# Design review: a nanobody against a Cellulomonas DUF2511 protein

The target, a DUF2511 domain-containing protein from Cellulomonas sp. PSBB021: MFAAVAVLALTSCASESAPTDSISTNGKDLVAAKILEVWPLTVEEGLLECWPDQSVTFTVDDRIYAVNGRARGQLDEHADWADITDIALPGEGVNGSTLDLLDFVSYATNFC

The starting binder, a 112-residue nanobody (VHH): EVQLVESGGGLVQAGGSLRLSCVASGIDIELHEIAWYRQPPGNERDWVATIVRDILEYADSVKGRFTVSRDNAKNTLYLQMNSLEPEDTATYYCWDWTNKIWGQGTLVTVSS

The predicted pose of the binder on its target:
């Protein structure tokens, strides 16, 4: 008989850089549903993902953008992550920022 | 001109408490994504906490001991630090992610 022992066992824990949830996110759809009033990014869509440590990222064309505070607080530990503000539309109005980016960050953070 | 000024640092015994303030000018602090960071002596800056709209996020090392709050009338962000440990010794900074502006920092020393 075999050695089926293999296992596996551990695998379950060792290699987990997998997100715990993800959703394809399209700016026009969120605006049409009135979840956001304005889409604040220079790109039209991407993949919004939650990670086990509650980091939230937004991926566009294989570029990973850190969205919430926990993710952006780790940027120096993730050479492959960039700040979501790198693809934000320019701020304006009060204090040089748009509420639209803050609303997107809040939406994305609450997705987790 | 956007400016962040931290205050409230000092020497405190382990187990004690301090409240730090971050007074903002040139922005309306409730319309920005603001973070607390800290830099232990001889080390890099570490993320501590972030506030976006009504969402608060904390680094695991401070969760349950530190609390962020905001007073919009005073345009001030607070960091209440309880149950302080020697490892919390650092210069504490505010960071405005929108304008990429640091404050000057306030030194906290926790003696054992």
């Amino acid at each position: 008989m075999f050695a089926a022992v293999a296992v596996l066992a551990l695998t379950s824990c060792a290699s987990e850089s997998a997100p715990t949830d993800s959703i394809s996110t399209n700016g026009k759809d969120l605006v049409a549903a009135k979840i956001l009033e304005v889409w604040p990014l220079t790109v039209e869509e991407g993949l919004l993902e939650c990670w086990p440590d509650q980091s939230v990222t937004f991926t566009v064309d294989d570029r990973i953008y850190a969205v919430n505070g926990r993710a952006r607080g780790q940027l120096d530990e993730h050479a492959d992550w960039a700040d979501i503000t790198d693809i934000a539309l320019p701020g304006e109005g009060v204090n040089g920022s748009t509420l639209d980016l803050l609303d997107f960050v809040s939406y994305a953070t609450n997705f987790c | 001109e956007v400016q962040l000024v931290e205050s409230g640092g000092g020497l405190v015994q382990a187990g004690g408490s301090l409240r730090l303030s971050c007074v903002a000018s040139g922005i309306d602090i409730e319309l920005h994504e603001i973070a607390w960071y800290r830099q232990p002596p001889g080390n890099e800056r570490d993320w501590v906490a972030t506030i976006v709209r009504d969402i608060l996020e904390y680094a695991d090392s401070v969760k349950g001991r530190f609390t962020v709050s905001r007073d919009n009338a005073k345009n001030t962000l607070y960091l209440q630090m309880n149950s302080l440990e020697p490892e919390d010794t650092a210069t504490y900074y505010c960071w405005d992610w929108t304008n990429k502006i640091w404050g000057q920092g306030t030194l906290v020393t926790v003696s054992s």

The site is mostly helical. One stretch of the target presents G69, R70, R72 and G73, with N68, Q54 and D83 nearby. Another presents the hydrophobic L99, L102 and V105 among the polar D103, S106, T109 and N110. Numbering is sequential along each chain and follows no antibody scheme.

All structures and binding outcomes here are computed predictions, and none has been measured in a laboratory. Each round makes one or more swaps in the parent, the best design so far, and is judged against it.

## CDR1 and its neighbouring loops

Round 1 pairs I27L in CDR1 with K100I in CDR3, and predicted affinity falls. Binder K100 forms a salt bridge with target D83 and a hydrogen bond to T85, neither of which isoleucine can supply. Binder I27 only grazes target N95, and leucine there finds no lasting contact. The lost lysine contacts are the likelier cause, though the swaps are not tested separately.

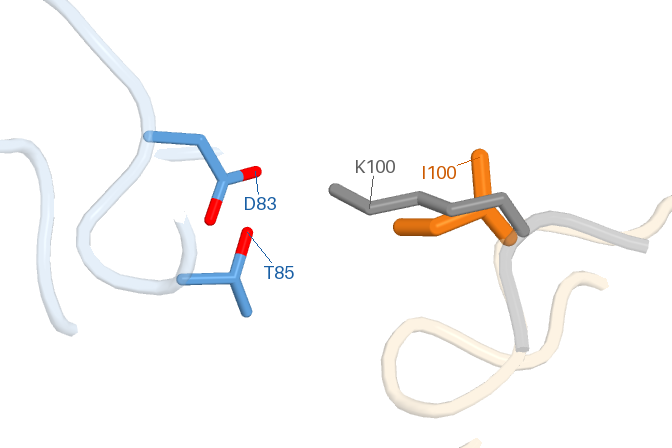
K100I beside target D83 and T85, with the old side chain in gray, the new one in orange and target residues in blue. Here and below, any dashes link polar atoms that lie close in one sampled model; the text goes by what most predictions agree on, which may be fewer bonds.

Round 2 combines I27Q with T50R in CDR2, leaving the design far less likely to bind, by the model. The variant has no reliable placement on the target. In the parent, T50 rests against target G69, so a long, positive arginine may be crowded there or repelled by nearby target R70. A contribution from I27Q cannot be excluded.

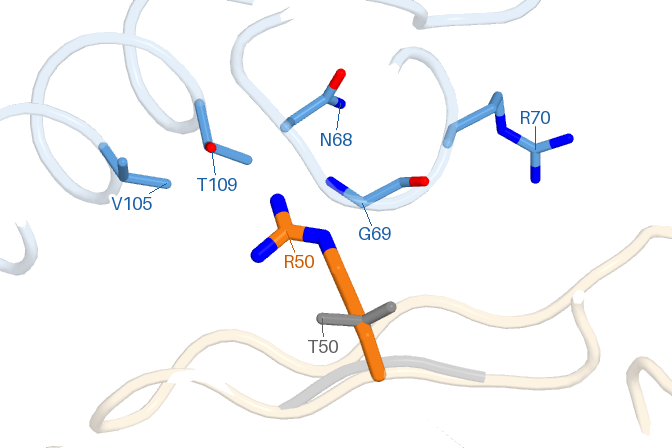
T50R, laid onto the parent's pose, near target N68, G69 and R70.

Round 3 makes I55V in CDR2, and predicted affinity holds about level. Valine lies against target S106 and T109 just as isoleucine does, and binder E57 picks up contact with T109. The extra carbon of isoleucine appears dispensable, but the starting design remains the parent.

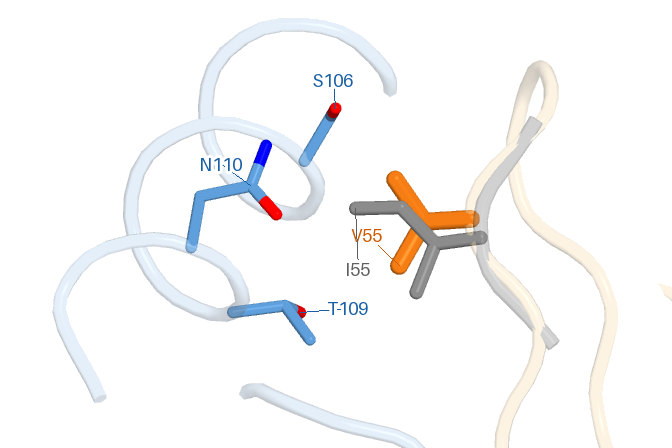
I55V with target S106, T109 and N110.

In round 4, the CDR1 swap D28I leaves the modelled chance of binding much the same. The aspartate has no consistent partner, and isoleucine only brushes target V94 and N95. Such a glancing touch probably buries too little hydrophobic surface to matter.

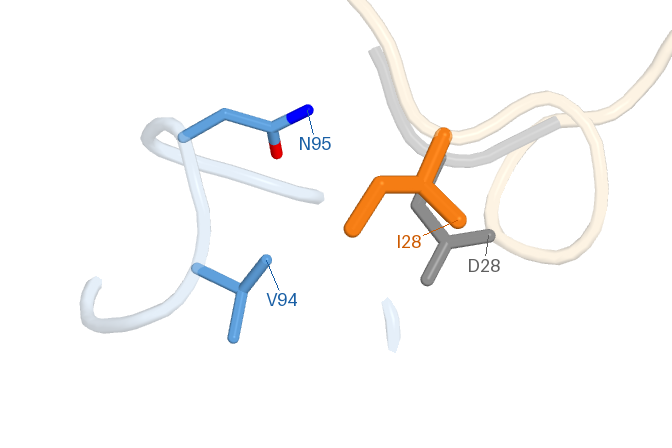
D28I near target V94 and N95.

Round 5 tries W97D in CDR3, with little change in predicted affinity. The tryptophan lies against target G69 and R72. Aspartate gives up that packing for a salt bridge to R72, but also comes close to the target's negative D83, while binder K100 gains packing against target T85. These gains and costs may roughly cancel.

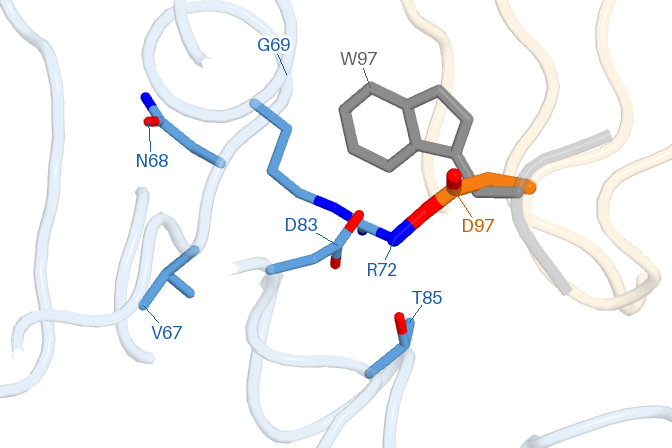
W97D among target G69, R72, D83 and T85.

Round 6 makes I27Y, and the design is about as likely to bind as its parent, by the model. The faint contact with target N95 disappears, and the ring finds nothing to replace it. Together with round 4, this suggests that binder positions 27 and 28 lie at the margin of the interface.

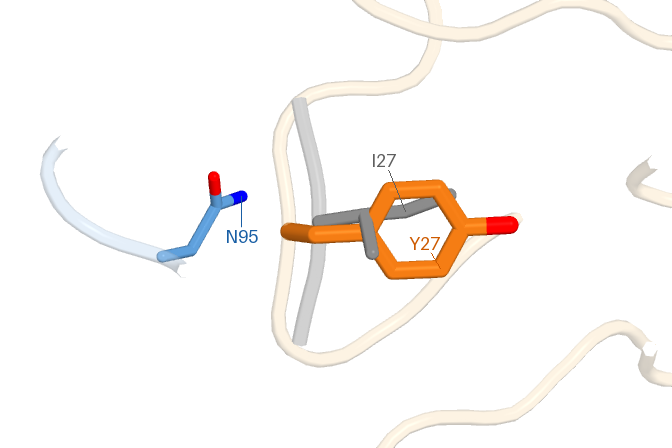
I27Y near target N95.

## The CDR2 turn and the contacts around it

Round 7 joins I55Q with W97T, and predicted affinity falls sharply. Binder Q55 keeps target S106 and hydrogen-bonds to N110, but leaves T109, which binder E57 now touches. Binder T97 keeps target R72 and loses G69. Both swaps replace hydrophobic surface with more polar groups, and the new hydrogen bond may not repay the lost packing. Neither swap can be blamed alone.

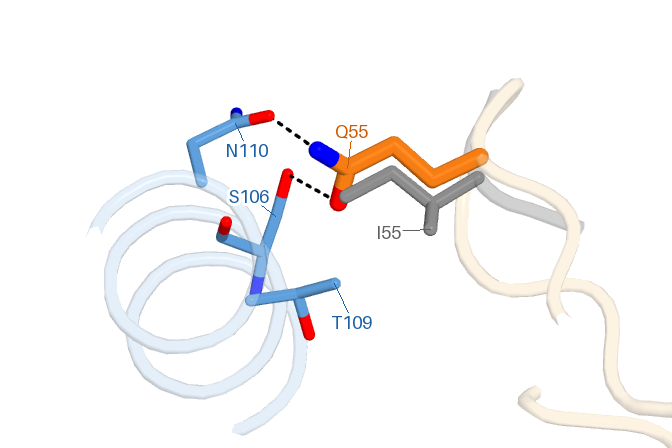
I55Q with target S106, T109 and N110.

Round 8 joins L31N in CDR1 with I55V, and predicted affinity rises. Both positions keep their partners: binder N31 touches target L99, and binder V55 touches target S106 and T109. The gains are elsewhere, as binder R53 hydrogen-bonds to the backbone of target L99 and binder E57 reaches target T109. Since I55V alone is neutral, the benefit probably comes from L31N or the combination, perhaps through a small settling of the loops. Both swaps enter the new parent.

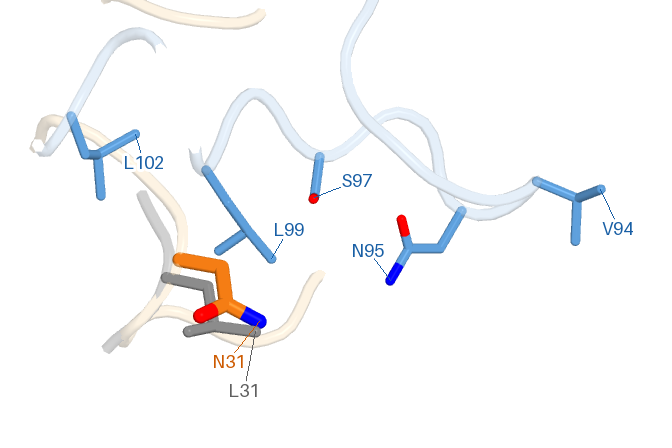
L31N with target L99 and nearby N95, S97 and L102.

With R53P in CDR2, round 9 gives a design less likely to bind, by the model. Proline still touches target L102, but loses the arginine's salt bridge to D103 and hydrogen bond to the L99 backbone. Binder V52 also comes away from target L102 and V105. Besides removing a well-matched charge, proline may bend the turn enough to displace its neighbour.

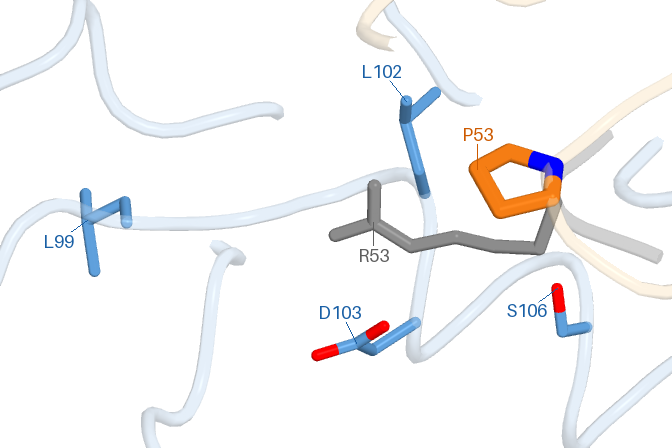
R53P facing target L99, L102, D103 and S106.

## The surface around target N68 to R72

Round 10 reverses a CDR1 charge with E33K, and predicted affinity drops steeply. In the parent, E33 forms a salt bridge with target R72 and touches L102. Lysine would put a positive charge beside that arginine, a plausible source of repulsion. This is inferred from the parent, because the variant has no dependable docked position.

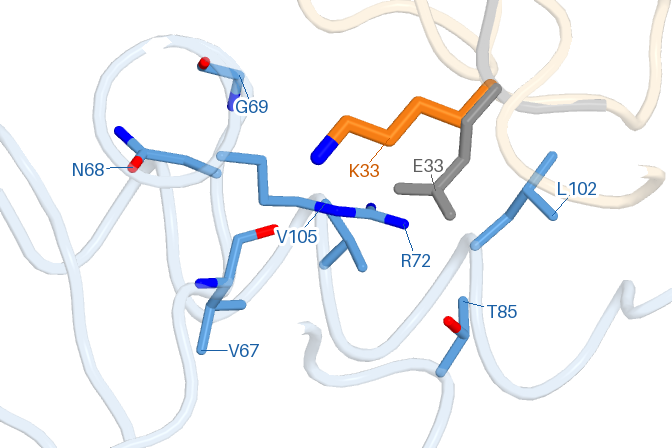
E33K, laid onto the parent's pose, near target G69, R72 and L102.

Round 11 introduces E57Y in CDR2, which makes binding more likely, by the model. Tyrosine keeps the hydrogen bond to target N68 and the packing against N68 and T109, and adds packing against R70, though the glutamate's bond to the G69 backbone goes. A ring tipped with a hydroxyl seems suited to this spot, offering both a broad face and a polar partner.

The whole binder also shifts. Its E33 trades the salt bridge with target R72 for a hydrogen bond to the G69 backbone, and its framework W47 leaves target G69 and G73. Binder V52 gains target S106, and binder V55 gains target N110. The benefit may therefore be spread across the interface. E57Y is carried forward.

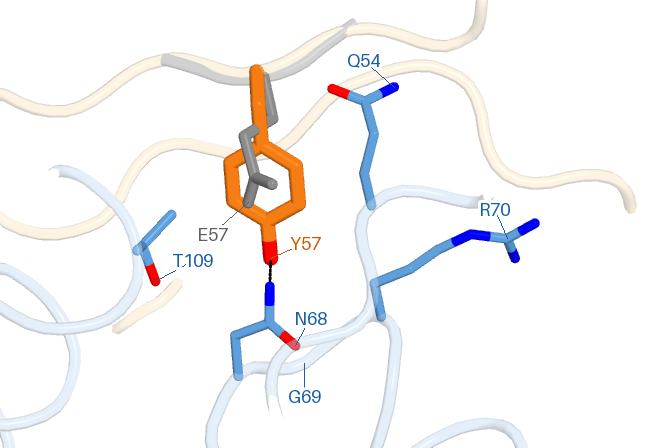
E57Y, with the old binder laid onto the new pose, among target Q54, N68, G69, R70 and T109.

Round 12 makes K100R, and predicted affinity hardly moves. In the shifted parent, K100 sits near the like charge of target R72. Arginine reaches target D83 for a salt bridge but remains close to R72, which may limit the benefit. The parent keeps its lysine.

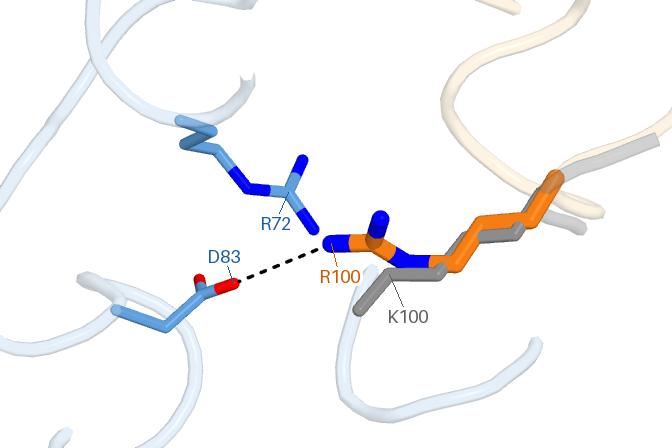
K100R with target R72 and D83.

Round 13 enlarges the ring with Y57W, and the design becomes far less likely to bind, by the model. Tryptophan keeps target T109 but leaves N68 and R70, lying instead against Q54, V56 and C112. The backbone of binder Y58 loses its hydrogen bond to target Q54, and binder W97 loses its packing on target R72. The bulkier ring, lacking the hydroxyl, apparently cannot take the tyrosine's place.

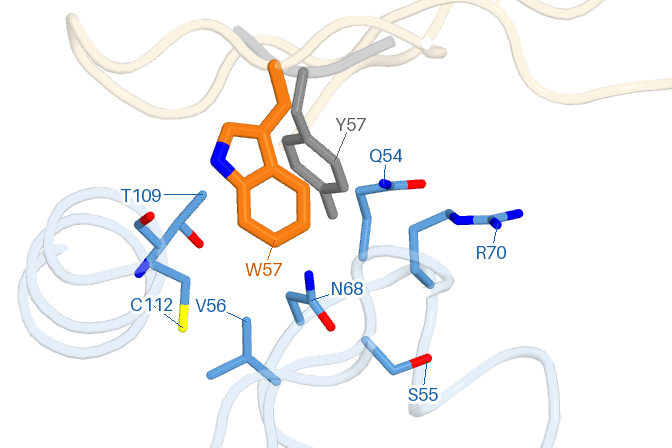
Y57W among target Q54, V56, N68, R70, T109 and C112.

In round 14, E33Y brings a large fall in predicted affinity. The parent's glutamate hydrogen-bonds to the backbone of target G69, whereas the variant yields no trustworthy complex. A ring may be too large for this close approach. With both lysine and tyrosine faring badly, the position seems to need glutamate's shape or acceptor chemistry, beyond simply avoiding positive charge.

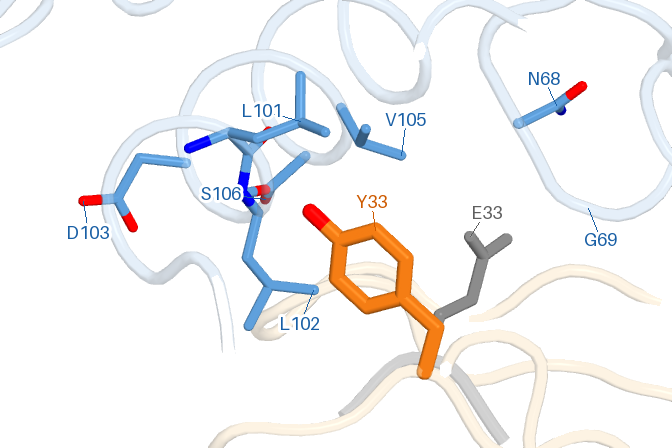
E33Y, laid onto the parent's pose, near target N68, G69, L102 and V105.

## Along CDR2

Round 15 tries R53W, and binding becomes less likely, by the model. Tryptophan covers target L102, D103 and S106 and even hydrogen-bonds to D103, but the salt bridge is gone, and binder V52 loses target V105. Proline causes those same losses in round 9, which suggests that a flexible, positive side chain serves better here than added surface.

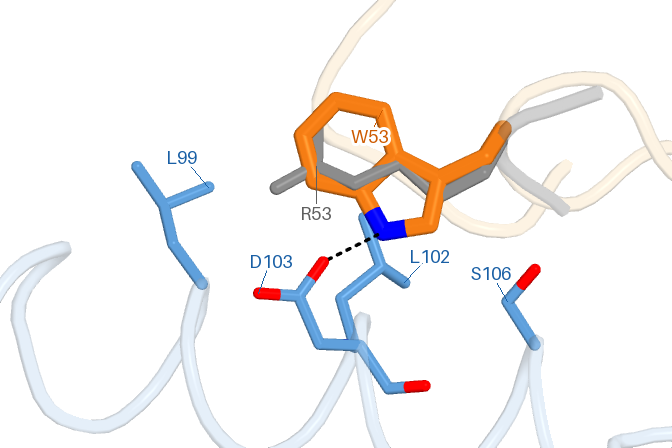
R53W facing target L99, L102, D103 and S106.

Round 16 makes A59N at the far end of CDR2, with no appreciable effect on predicted affinity. Alanine and asparagine both merely skim target Q54. The amide gains no hydrogen bond to the target, and the swap is not kept.

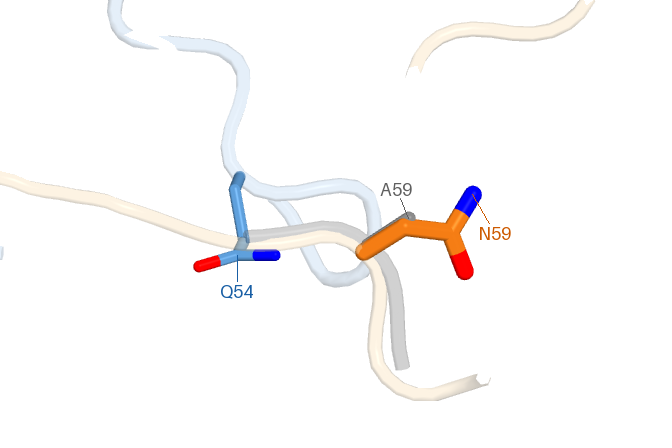
A59N beside target Q54.

## CDR3 and the flanks of the interface

Round 17 shrinks a CDR3 side chain with W97V, and predicted affinity rises. Valine retains contact with target G69 and R72, while binder W95 takes over the contact with target G73. Binder K100 also regains its salt bridge to target D83. A compact hydrophobic residue may let these neighbours settle closer. Small size is no guarantee, since aspartate is neutral in round 5 and threonine is part of the poor pair in round 7, although both precede the shift in pose. W97V joins the parent.

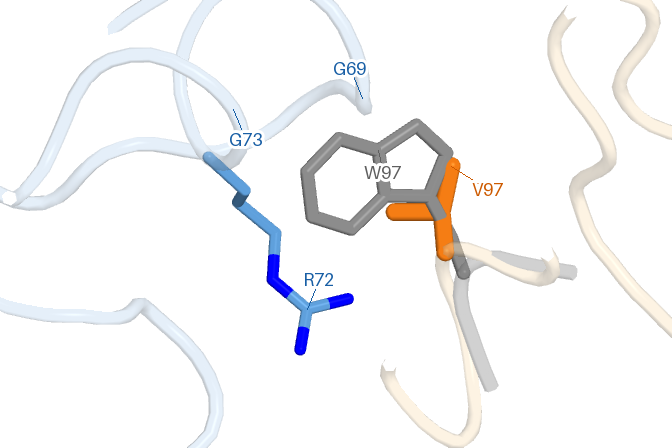
W97V against target G69, R72 and G73.

Round 18 combines N31I and Y57W, making the design far less likely to bind, by the model. No convincing placement emerges, so the new contacts cannot be read. In the parent, N31 touches target L99, and Y57 hydrogen-bonds to target N68 and the backbone of G69 and R70. Round 13 makes Y57W the likely cause, while the effect of N31I remains unknown.

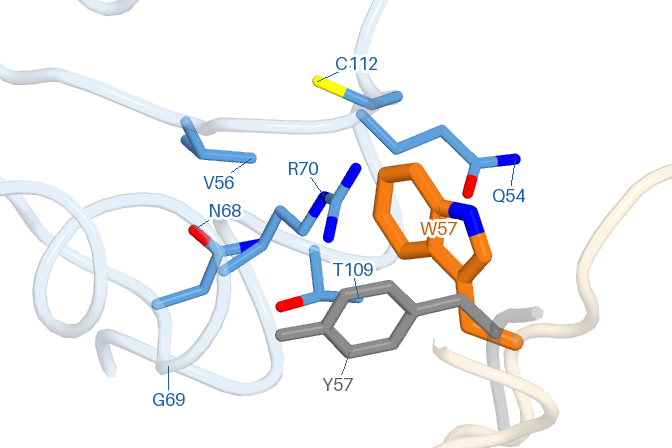
Y57W with target Q54, N68, G69, R70 and T109.

Round 19 makes N31H, and predicted affinity stays about the same. Histidine rests against target L99, as asparagine and leucine do, so this contact accepts several side chains. It does not explain any preference among them. The parent keeps N31.

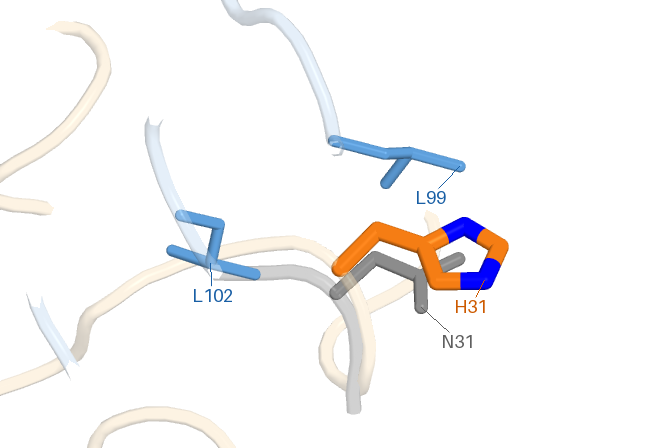
N31H near target L99 and L102.

## The whole interface

The best design is the one from round 17, carrying L31N, I55V, E57Y and W97V. By the model it is far more likely to bind than the starting nanobody, and its interface is predicted with confidence.

Its sequence: EVQLVESGGGLVQAGGSLRLSCVASGIDIENHEIAWYRQPPGNERDWVATIVRDVLYYADSVKGRFTVSRDNAKNTLYLQMNSLEPEDTATYYCWDVTNKIWGQGTLVTVSS

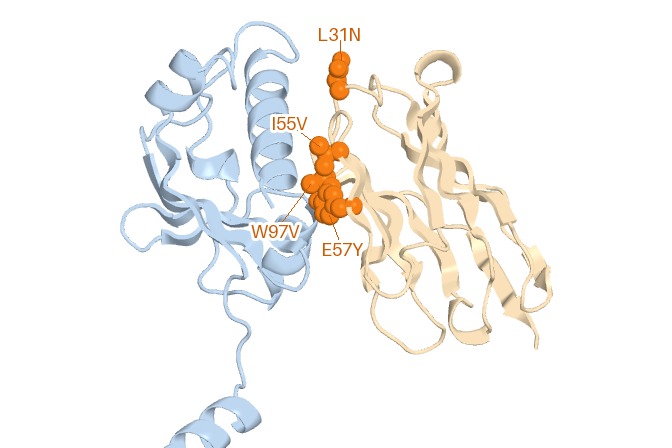
The final complex, with the target in pale blue, the binder in pale orange and the side chains of L31N, I55V, E57Y and W97V as orange spheres.

The predictions favor a binder that meets target N68, G69 and R70 with closely fitted polar groups. Tyrosine at binder 57 supplies both packing and hydrogen bonds, and glutamate at binder 33 bonds to the G69 backbone. Along the target helix from L102 to N110, they favor arginine at binder 53, paired with target D103 and flanked by the compact hydrophobic V52 and V55. Isoleucine serves about equally at 55 in the starting design.

In CDR3, the predictions favor valine at 97 against target G69 and R72, with a positive residue, lysine or arginine, at binder 100 near target D83. Binder 31 accepts asparagine or histidine beside target L99, and the single swaps tried at the peripheral positions 27, 28 and 59 offer little.

The changes to avoid, on these predictions, are tryptophan at binder 57, lysine or tyrosine at 33, and proline or tryptophan at 53. Arginine at 50, isoleucine at 100, and glutamine at 55 with threonine at 97 also warrant caution, though that evidence comes only from paired swaps.